# Substitutions in an antibody Fv against a DUF2845 protein

The target is a DUF2845 domain-containing protein from Pseudolysobacter antarcticus. Its site spans strands and loops rich in charged residues, beside a small hydrophobic patch formed partly by a helix.

Target sequence: MFTLSSAALADSIRIGNHLIATGDSAGHVIDLVGKPDRKSHAAKKKGETSGERWEYNRDHKTIVVTIRDGLVTTINQHAN

Starting Fv: VH: QVQLQETGGGLVQPGASMKLSCKASGFSLTDYNIYWVRQRPGQGLEWVAWISKLTGATDYNDKVKGRATITRDTSSNTAYLQMSSLTSEDTAVYYCARRRSTDVYWGQGTTVTVSS VL: DIVLTQTPLTLPVSPGQRATISCRASQSLLEYGYNDLQWYQQKPGQPPKLLVYWATKLQSGVPARFSGSGSGTDFTLTIHPVEPEDFATYFCQQDDYNRYTFGGGTKLEIK

Predicted complex (target, then binder):
């Protein structure tokens, strides 16, 4: 049985030796840490553009980066 | 010493069901997305199903949707593929695999033969 | 789903020569500056082995005689020089929101 752990919203996060922050371009994220392990569509709120959720799997955690208009808008971390 | 070992293959009759197992060793399956890919005799590769590490969300090839279920059991570190209403089109070697970024590892496969 | 069309189906070459295998996608695979296209090698009785990821990047441990190129819809795997151990079947593979498809394969055969 798998359940999601609590998420922690952040303005930035370190993945290995690389820092990813809100406002970074999607291309910069790819250049530093590679393509995501899973992409899904981000929930759209009124006034927001269409977005993507990028999941980066790591041991004991998953980092979720939301991309809108080619830019990082949110960063969440989920512990296993 | 990463390993994925598929079991549960064999001869089955048309219309029957099967359940394949994918036992993981040397890593925790809770750290990876897991997927199943099959290969019909003398033919190419066909993705069957996958399950998300984070949410447990699943997706299936349209050819198996409605009769296939991918699951995982963290206590045994094992993933499963169940399929029902088997036909000769389901005869294949079934591989499980893990993916995380460019870290891709495939098991050795288990053969399912559907014949009368 | 995105269709990947590989040519040729069978490619006879002699060891020491160049092999060129093509993969065409039914729509562009370019996303944010990278192409989500992989190349796999498969020998009889074995699972596929990843050779190239994101169209051009060589997987760790893969010999430098393998290279990938292309962008958008047209991609190429090149083997130069071909070694005896390279006779195998090669597949391209793409990922569209985790829905994977594979090319039909190209069998590299000794000429």
């Amino acid at each position: 049985m798998f359940t999601l752990s609590s998420a922690a919203l952040a303005d930035s996060i370190r993945i290995g030796n690389h820092l990813i922050a809100t406002g970074d371009s999607a291309g910069h994220v790819i250049d530093l840490v590679g393509k995501p392990d899973r992409k899904s569509h981000a929930a759209k709120k009124k006034g927001e553009t269409s977005g993507e959720r990028w999941e980066y799997n790591r041991d004991h955690k998953t980092i979720v980066v939301t991309i809108r208009d080619g830019l990082v808008t949110t960063i969440n971390q989920h512990a296993n | 010493q990463v390993q994925l070992q598929e079991t549960g293959g064999g001869l089955v009759q048309p219309g029957a069901s099967m359940k394949l197992s994918c036992k993981a060793s040397g890593f925790s399956l809770t750290d990876y997305n897991i997927y199943w890919v099959r290969q019909r005799p003398g033919q190419g590769l066909e993705w069957v199903a996958w399950i998300s590490k984070l949410t447990g969300a699943t997706d299936y090839n349209d050819k198996v949707k409605g009769r296939a279920t991918i699951t995982r059991d963290t206590s045994s570190n094992t993933a499963y593929l169940q399929m029902s209403s088997l036909t000769s089109e389901d005869t294949a070697v079934y591989y499980c695999a893990r993916r995380r970024s460019t870290d891709v590892y495939w098991g050795q496969g288990t053969t399912v033969t559907v014949s009368s | 789903d995105i269709v990947l069309t590989q040519t040729p189906l069978t490619l006879p070459v002699s060891p020491g020569q160049r092999a060129t295998i093509s993969c065409r996608a039914s729509q562009s695979l370019l996303e944010y500056g990278y192409n989500d296209l992989q190349w796999y090698q498969q020998k009889p009785g074995q699972p596929p082995k990843l050779l190239v990821y994101w169209a051009t990047k060589l997987q760790s441990g893969v010999p430098a005689r393998f290279s990938g190129s292309g962008s958008g819809t047209d991609f190429t795997l090149t083997i130069h020089p071909v070694e005896p151990e390279d006779f195998a079947t090669y597949f391209c593979q793409q990922d569209d929101y985790n829905r994977y498809t594979f090319g039909g394969g190209t069998k590299l055969e000794i000429k």

Every structure and binding effect here comes from computation, with nothing measured. Antibody residues carry HC or LC for heavy or light chain and are numbered sequentially along each; unprefixed residues are the target's.

## LC Asp36→Leu + LC Tyr97→Ser

If this pair goes ahead, the starting Fv is predicted to remain by far the better binder. LC Asp36 forms a salt bridge with Lys35, while LC Tyr97 lies against Lys39, Ser40 and His41 and hydrogen-bonds to Glu52. The mutant cannot be placed reliably, and either the lost charge or the lost ring could be responsible.

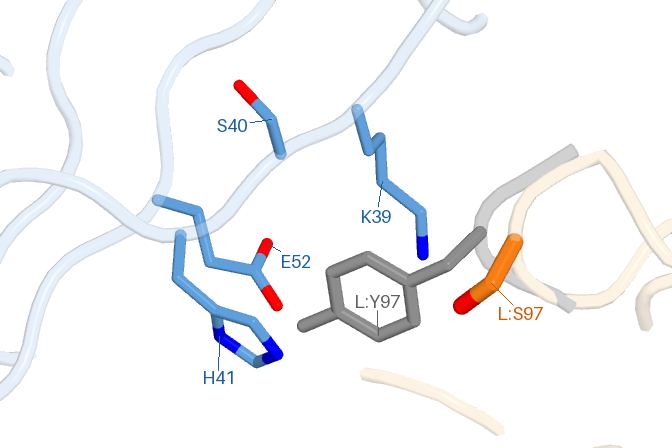
LC Tyr97→Ser on the earlier pose, old side chain gray and new orange, with target Lys39, Ser40, His41 and Glu52 in blue. Each close-up shows one of several predicted models, with close polar atoms joined by dashes; the text follows the consensus of the predictions, so the two can differ.

## HC Ser52→Asn + HC Thr102→Asn

The takeaway here is that predicted binding deteriorates sharply. HC Ser52 rests against Arg38, and HC Thr102 has no persistent partner. With no dependable model of the mutant complex, the contacts leave the drop unexplained.

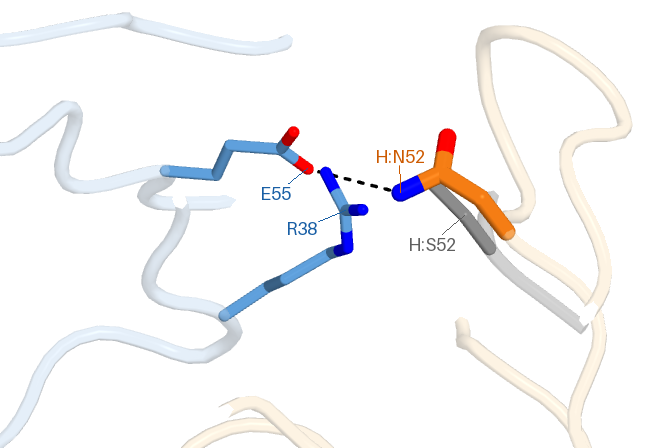
HC Ser52→Asn with target Arg38 and Glu55.

## HC Ser52→Asn + HC Ala57→Asp

The calculation places this mutant below the current lead, still the starting Fv. Both original residues sit by Arg38, although HC Ala57 only grazes it. An aspartate could pair with that arginine, but the mutant's placement is too uncertain to tell.

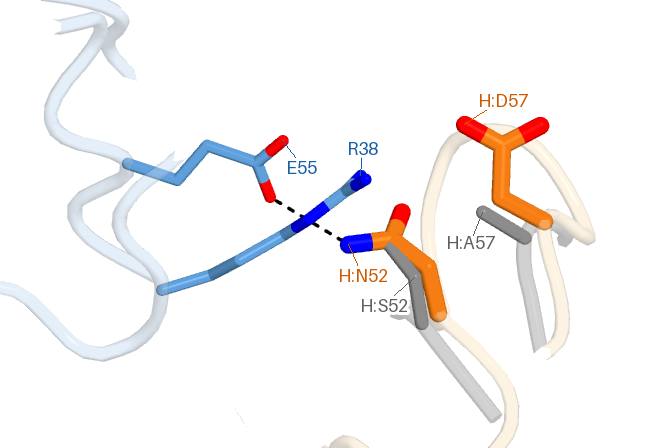
HC Ser52→Asn + HC Ala57→Asp with target Arg38 and Glu55.

## HC Asn33→Ile + HC Thr102→Asn

With these substitutions, modelled binding appears essentially unaffected, and neither is kept. HC Asn33 hydrogen-bonds to Asn57 and the Asp37 backbone; isoleucine instead packs against Asp37 and Arg38. HC Arg99 gains hydrogen bonds to the Pro36 and Asp37 backbone, while HC Asp31 loses contacts with Asp59 and His60, so gains and losses may cancel. HC position 102 stays unengaged.

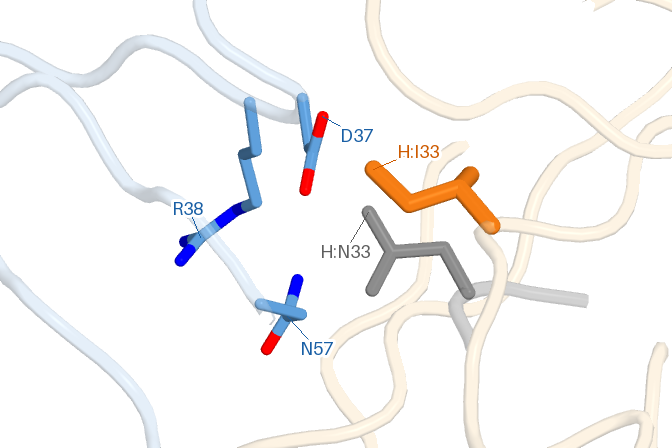
HC Asn33→Ile with target Asp37, Arg38 and Asn57.

## HC Asn33→Ile + HC Thr55→Ser

This pair is predicted to make the Fv a stronger binder, and it becomes the current lead. Isoleucine again trades hydrogen bonds for packing on Asp37, and HC Arg99 again reaches the target backbone. HC Ser55 gives up the threonine's faint contact with Arg38, and HC Ser52 gains a hydrogen bond to Glu55. Comparison with the previous mutant suggests that the accompanying substitution matters, but neither change is tested alone.

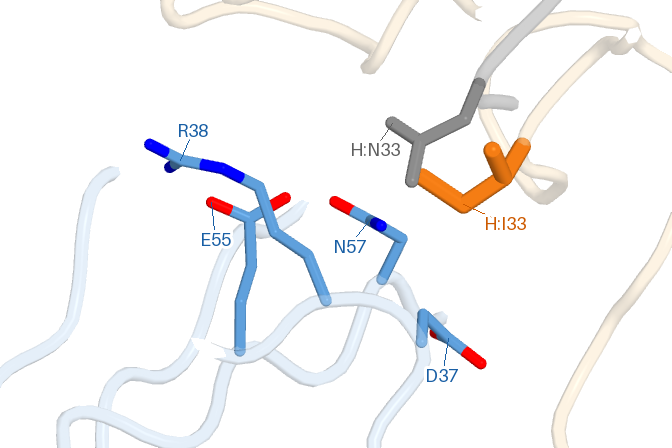
HC Asn33→Ile with target Asp37, Arg38, Glu55 and Asn57.

## HC Lys53→Phe

With phenylalanine here, the mutant is expected to outperform the current lead, and it is carried forward. The lysine touches Asn80, whereas the ring finds no lasting target contact. The benefit may be indirect, through a reseating of the neighbouring loops: HC Asp31 now packs against Asn57 and Arg58, and HC Leu54 against Asn57.

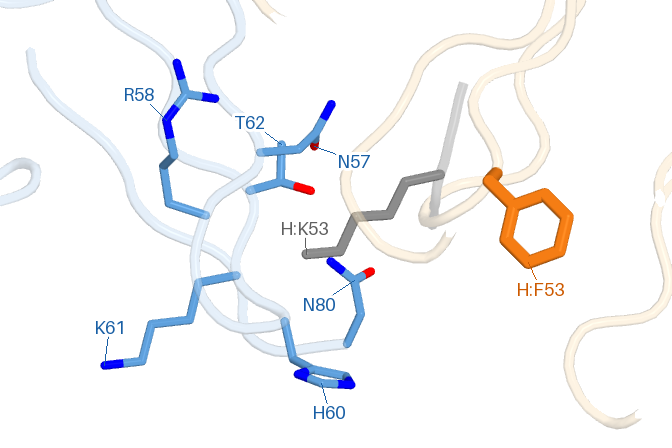
HC Lys53→Phe with target Asn57, Arg58, His60, Lys61, Thr62 and Asn80.

## HC Ile33→Ser + LC Asn98→Tyr

The upshot is a steep fall in predicted binding. HC Ile33 leans on Asp37, and LC Asn98 hydrogen-bonds to the backbone of Asp37 and Lys39 while touching Arg38. No convincing complex emerges. Serine offers less packing surface and tyrosine cannot reproduce the amide's geometry, so both may disturb the hold on this strand.

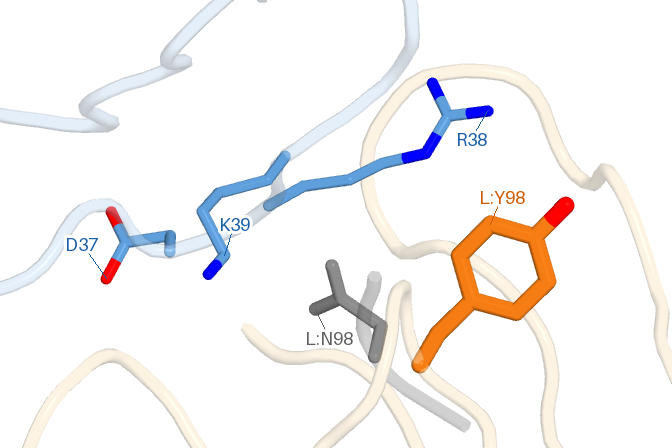
LC Asn98→Tyr with target Asp37, Arg38 and Lys39.

## HC Arg99→Lys

Computed binding puts this mutant below the current lead. The arginine packs against Lys35 and Asp37 and hydrogen-bonds to the Pro36 and Asp37 backbone. Lysine keeps only the like-charge proximity to Lys35, and HC Ile33 also leaves Asp37. The position probably needs the reach and multiple donors of a guanidinium group, which positive charge alone cannot replace.

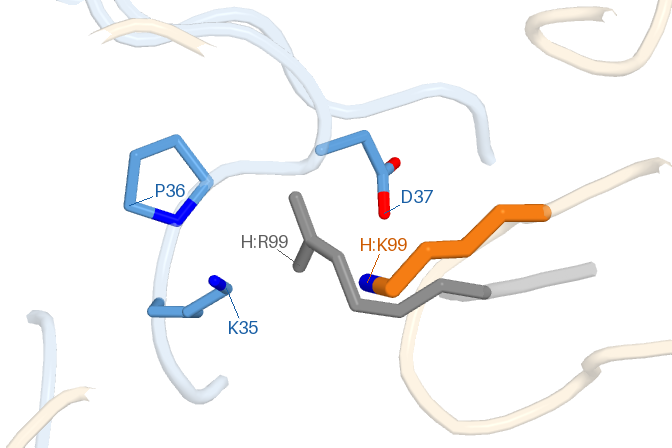
HC Arg99→Lys with target Lys35, Pro36 and Asp37.

## HC Leu54→Arg

With arginine here, modelled binding appears diminished. The leucine nestles among Asn57, His60, Lys61 and Asn80. Arginine retains Asn80 but otherwise shifts to Thr62 and His78, suggesting that a compact hydrophobic side chain fits the loop around His60 better.

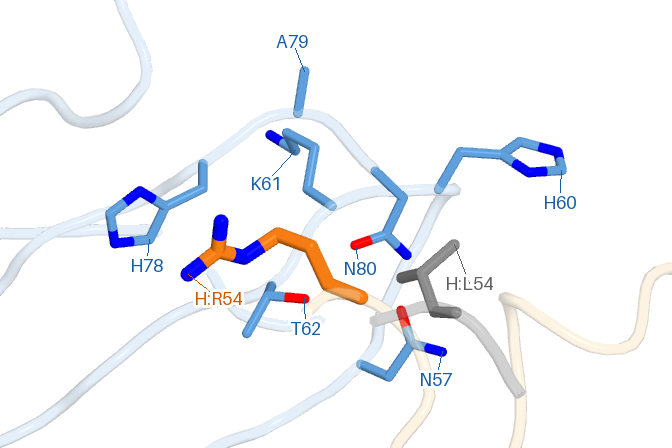
HC Leu54→Arg with target Asn57, His60, Lys61, Thr62, His78 and Asn80.

## HC Ala57→Gly

Glycine is predicted to leave the Fv about as potent a binder as the current lead, and it is not adopted. Both residues merely brush Arg38, so the methyl group seems to contribute little.

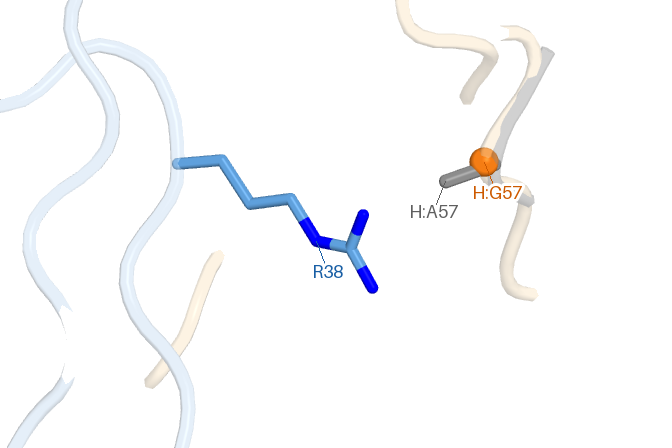
HC Ala57→Gly with target Arg38.

## HC Ala57→Asn + LC Tyr32→Phe

If both substitutions are made, the current lead is expected to stay much the better binder. HC position 57 still hardly reaches Arg38. LC Tyr32 covers Ala26, Trp54, Ile67 and Gly70, but the phenylalanine lies against Ser50, Gly51 and Glu52, and LC Glu31 loses its salt bridge to Lys39. This looks like a shift of the whole Fv, which cannot be assigned to either substitution alone.

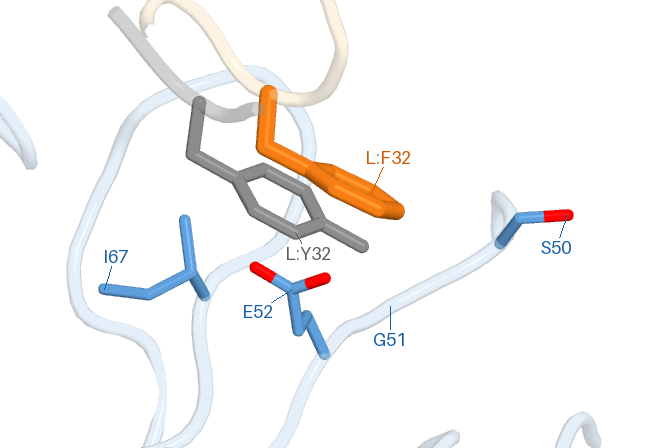
LC Tyr32→Phe, the old binder overlaid on the new pose, with target Ser50, Gly51, Glu52 and Ile67.

## HC Asp31→Asn + HC Ala57→Glu

The verdict for this pair is that computed binding weakens. HC Glu57 gains a salt bridge to Arg38, and HC Asn31 removes a like-charge approach to Asp59, both apparently helpful. However, HC position 31 loses Arg58 while keeping Asn57, and HC Leu54 loses Lys61. That lost packing may outweigh the better electrostatics, though the contacts do not settle it.

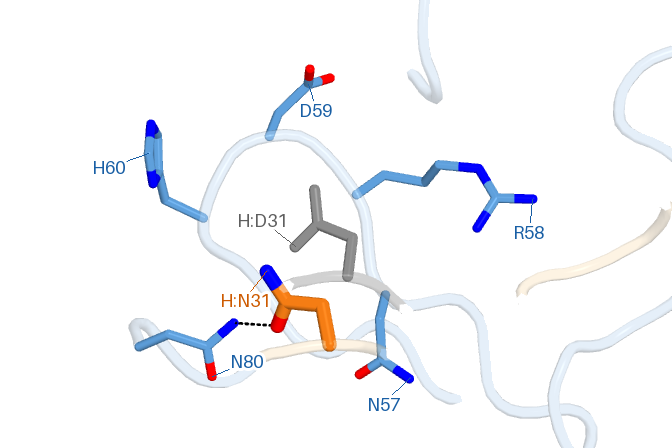
HC Asp31→Asn with target Asn57, Arg58, Asp59, His60 and Asn80.

## HC Ser52→Asn + HC Ala57→Asp on the current lead

The prediction places this mutant above the current lead, and both substitutions are kept. HC Ser52 by now only skims Glu55 and Asn57, whereas asparagine hydrogen-bonds to Asn57. HC Asp57 turns a marginal contact with Arg38 into packing and a salt bridge, despite nearby Glu55. HC Ile33 also reaches Arg38.

The same pair fares worse in the starting Fv. The intervening changes at HC positions 33, 53 and 55 presumably position the loop to use it.

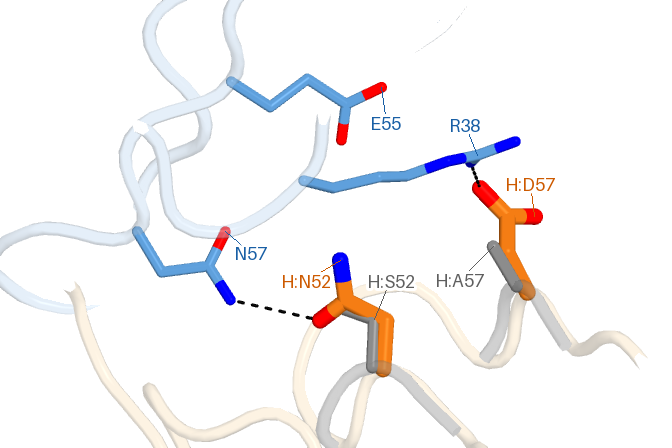
HC Ser52→Asn + HC Ala57→Asp with target Arg38, Glu55 and Asn57.

## HC Leu54→Lys + LC Asn98→Leu

In the presence of this pair, predicted binding appears greatly diminished. LC Leu98 still touches Arg38, but its side chain cannot hydrogen-bond to the Asp37 and Lys39 backbone. HC Lys54 gains a bond to the Lys61 backbone while giving up packing on His60. Either loss could contribute.

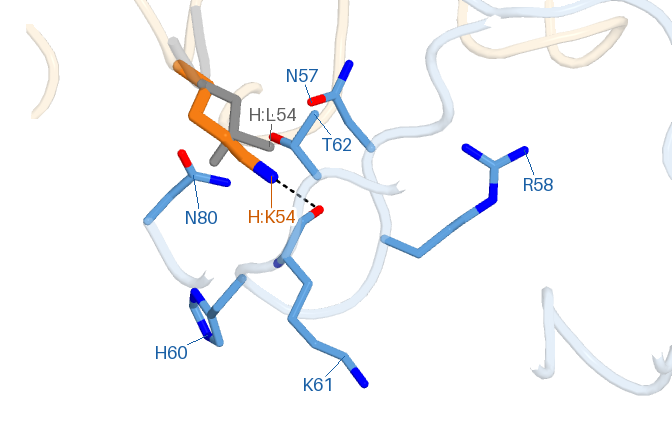
HC Leu54→Lys with target Asn57, His60, Lys61 and Asn80.

## HC Ile33→Lys + HC Leu54→Asn

These substitutions are expected to render the Fv a far weaker binder. HC Lys33 bonds to the Asp37 backbone but loses Arg38, and HC Asn54 bonds to Asn80 but loses Lys61. HC Asp31 also sheds contacts with Asn57 and His60. The new hydrogen bonds apparently fail to repay the disrupted fit.

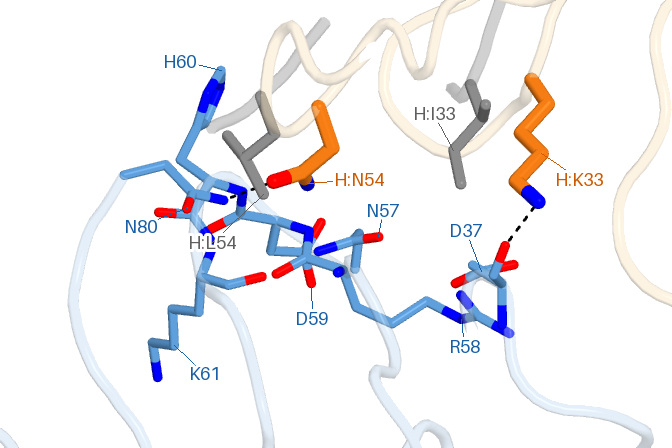
HC Ile33→Lys + HC Leu54→Asn with target Asp37, Asn57, His60, Lys61 and Asn80.

## LC Tyr32→Phe

Made alone, this substitution is predicted to roughly match the current lead, which stays. Phenylalanine keeps Ala26, Trp54 and Gly70, losing Ile67. The hydroxyl seems dispensable here, so the earlier large drop probably involves HC Ala57→Asn, the combination or the different background.

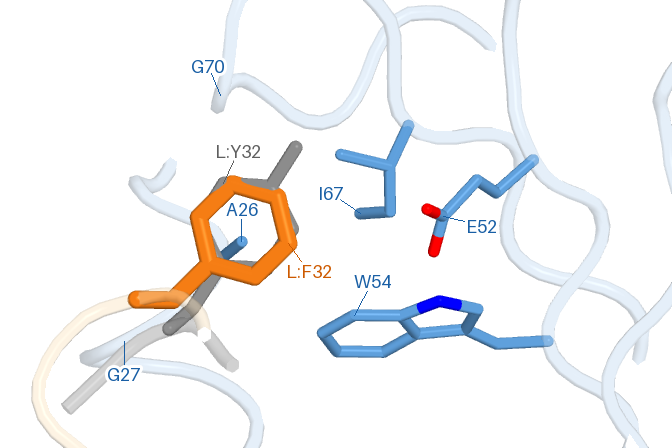
LC Tyr32→Phe with target Ala26, Trp54, Ile67 and Gly70.

## HC Asn33→Ile + HC Ser52→Asn + HC Lys53→Phe + HC Thr55→Ser + HC Ala57→Asp

The best design carries these five substitutions and an unchanged light chain. It is predicted to bind far better than the starting Fv, with a confidently modelled interface.

Final Fv: VH: QVQLQETGGGLVQPGASMKLSCKASGFSLTDYIIYWVRQRPGQGLEWVAWINFLSGDTDYNDKVKGRATITRDTSSNTAYLQMSSLTSEDTAVYYCARRRSTDVYWGQGTTVTVSS VL: DIVLTQTPLTLPVSPGQRATISCRASQSLLEYGYNDLQWYQQKPGQPPKLLVYWATKLQSGVPARFSGSGSGTDFTLTIHPVEPEDFATYFCQQDDYNRYTFGGGTKLEIK

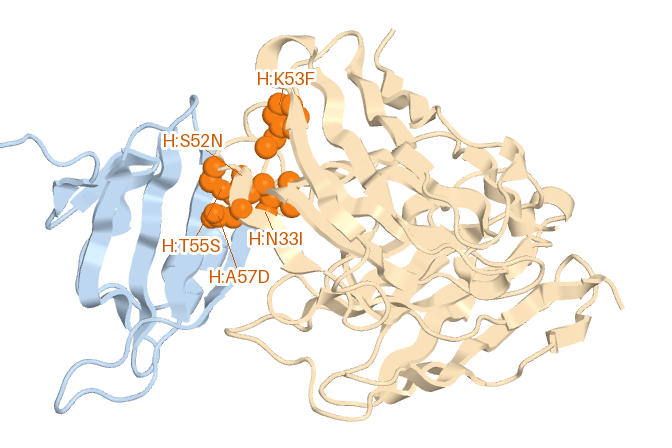
The final complex, target pale blue and binder pale orange, with substituted side chains as orange spheres.

## What this target wants

The predictions favor a binder that hydrogen-bonds to the target backbone from Lys35 to Lys39, using HC Arg99, HC Ser101 and LC Asn98. Acidic residues meet the basic side chains of that stretch: LC Asp36 and LC Asp95 at Lys35, HC Asp57 at Arg38, and LC Glu31 at Lys39.

Around this polar centre, they favor aliphatic packing from HC Ile33 and HC Leu54, and aromatic rings at LC position 32 against Trp54 and LC position 97 against His41. HC Phe53 seems to help indirectly, and HC Asn52 with HC Asp57 pays off only in the remodelled background.

The changes to avoid are lysine at HC position 99 and arginine at HC position 54. On the weaker evidence of paired substitutions, the predictions also disfavor other polar residues at HC position 54, serine or lysine at HC position 33, replacing LC Asn98, and losing LC Asp36 together with LC Tyr97. A new salt bridge or hydrogen bond is no assurance of better predicted binding when nearby packing is lost.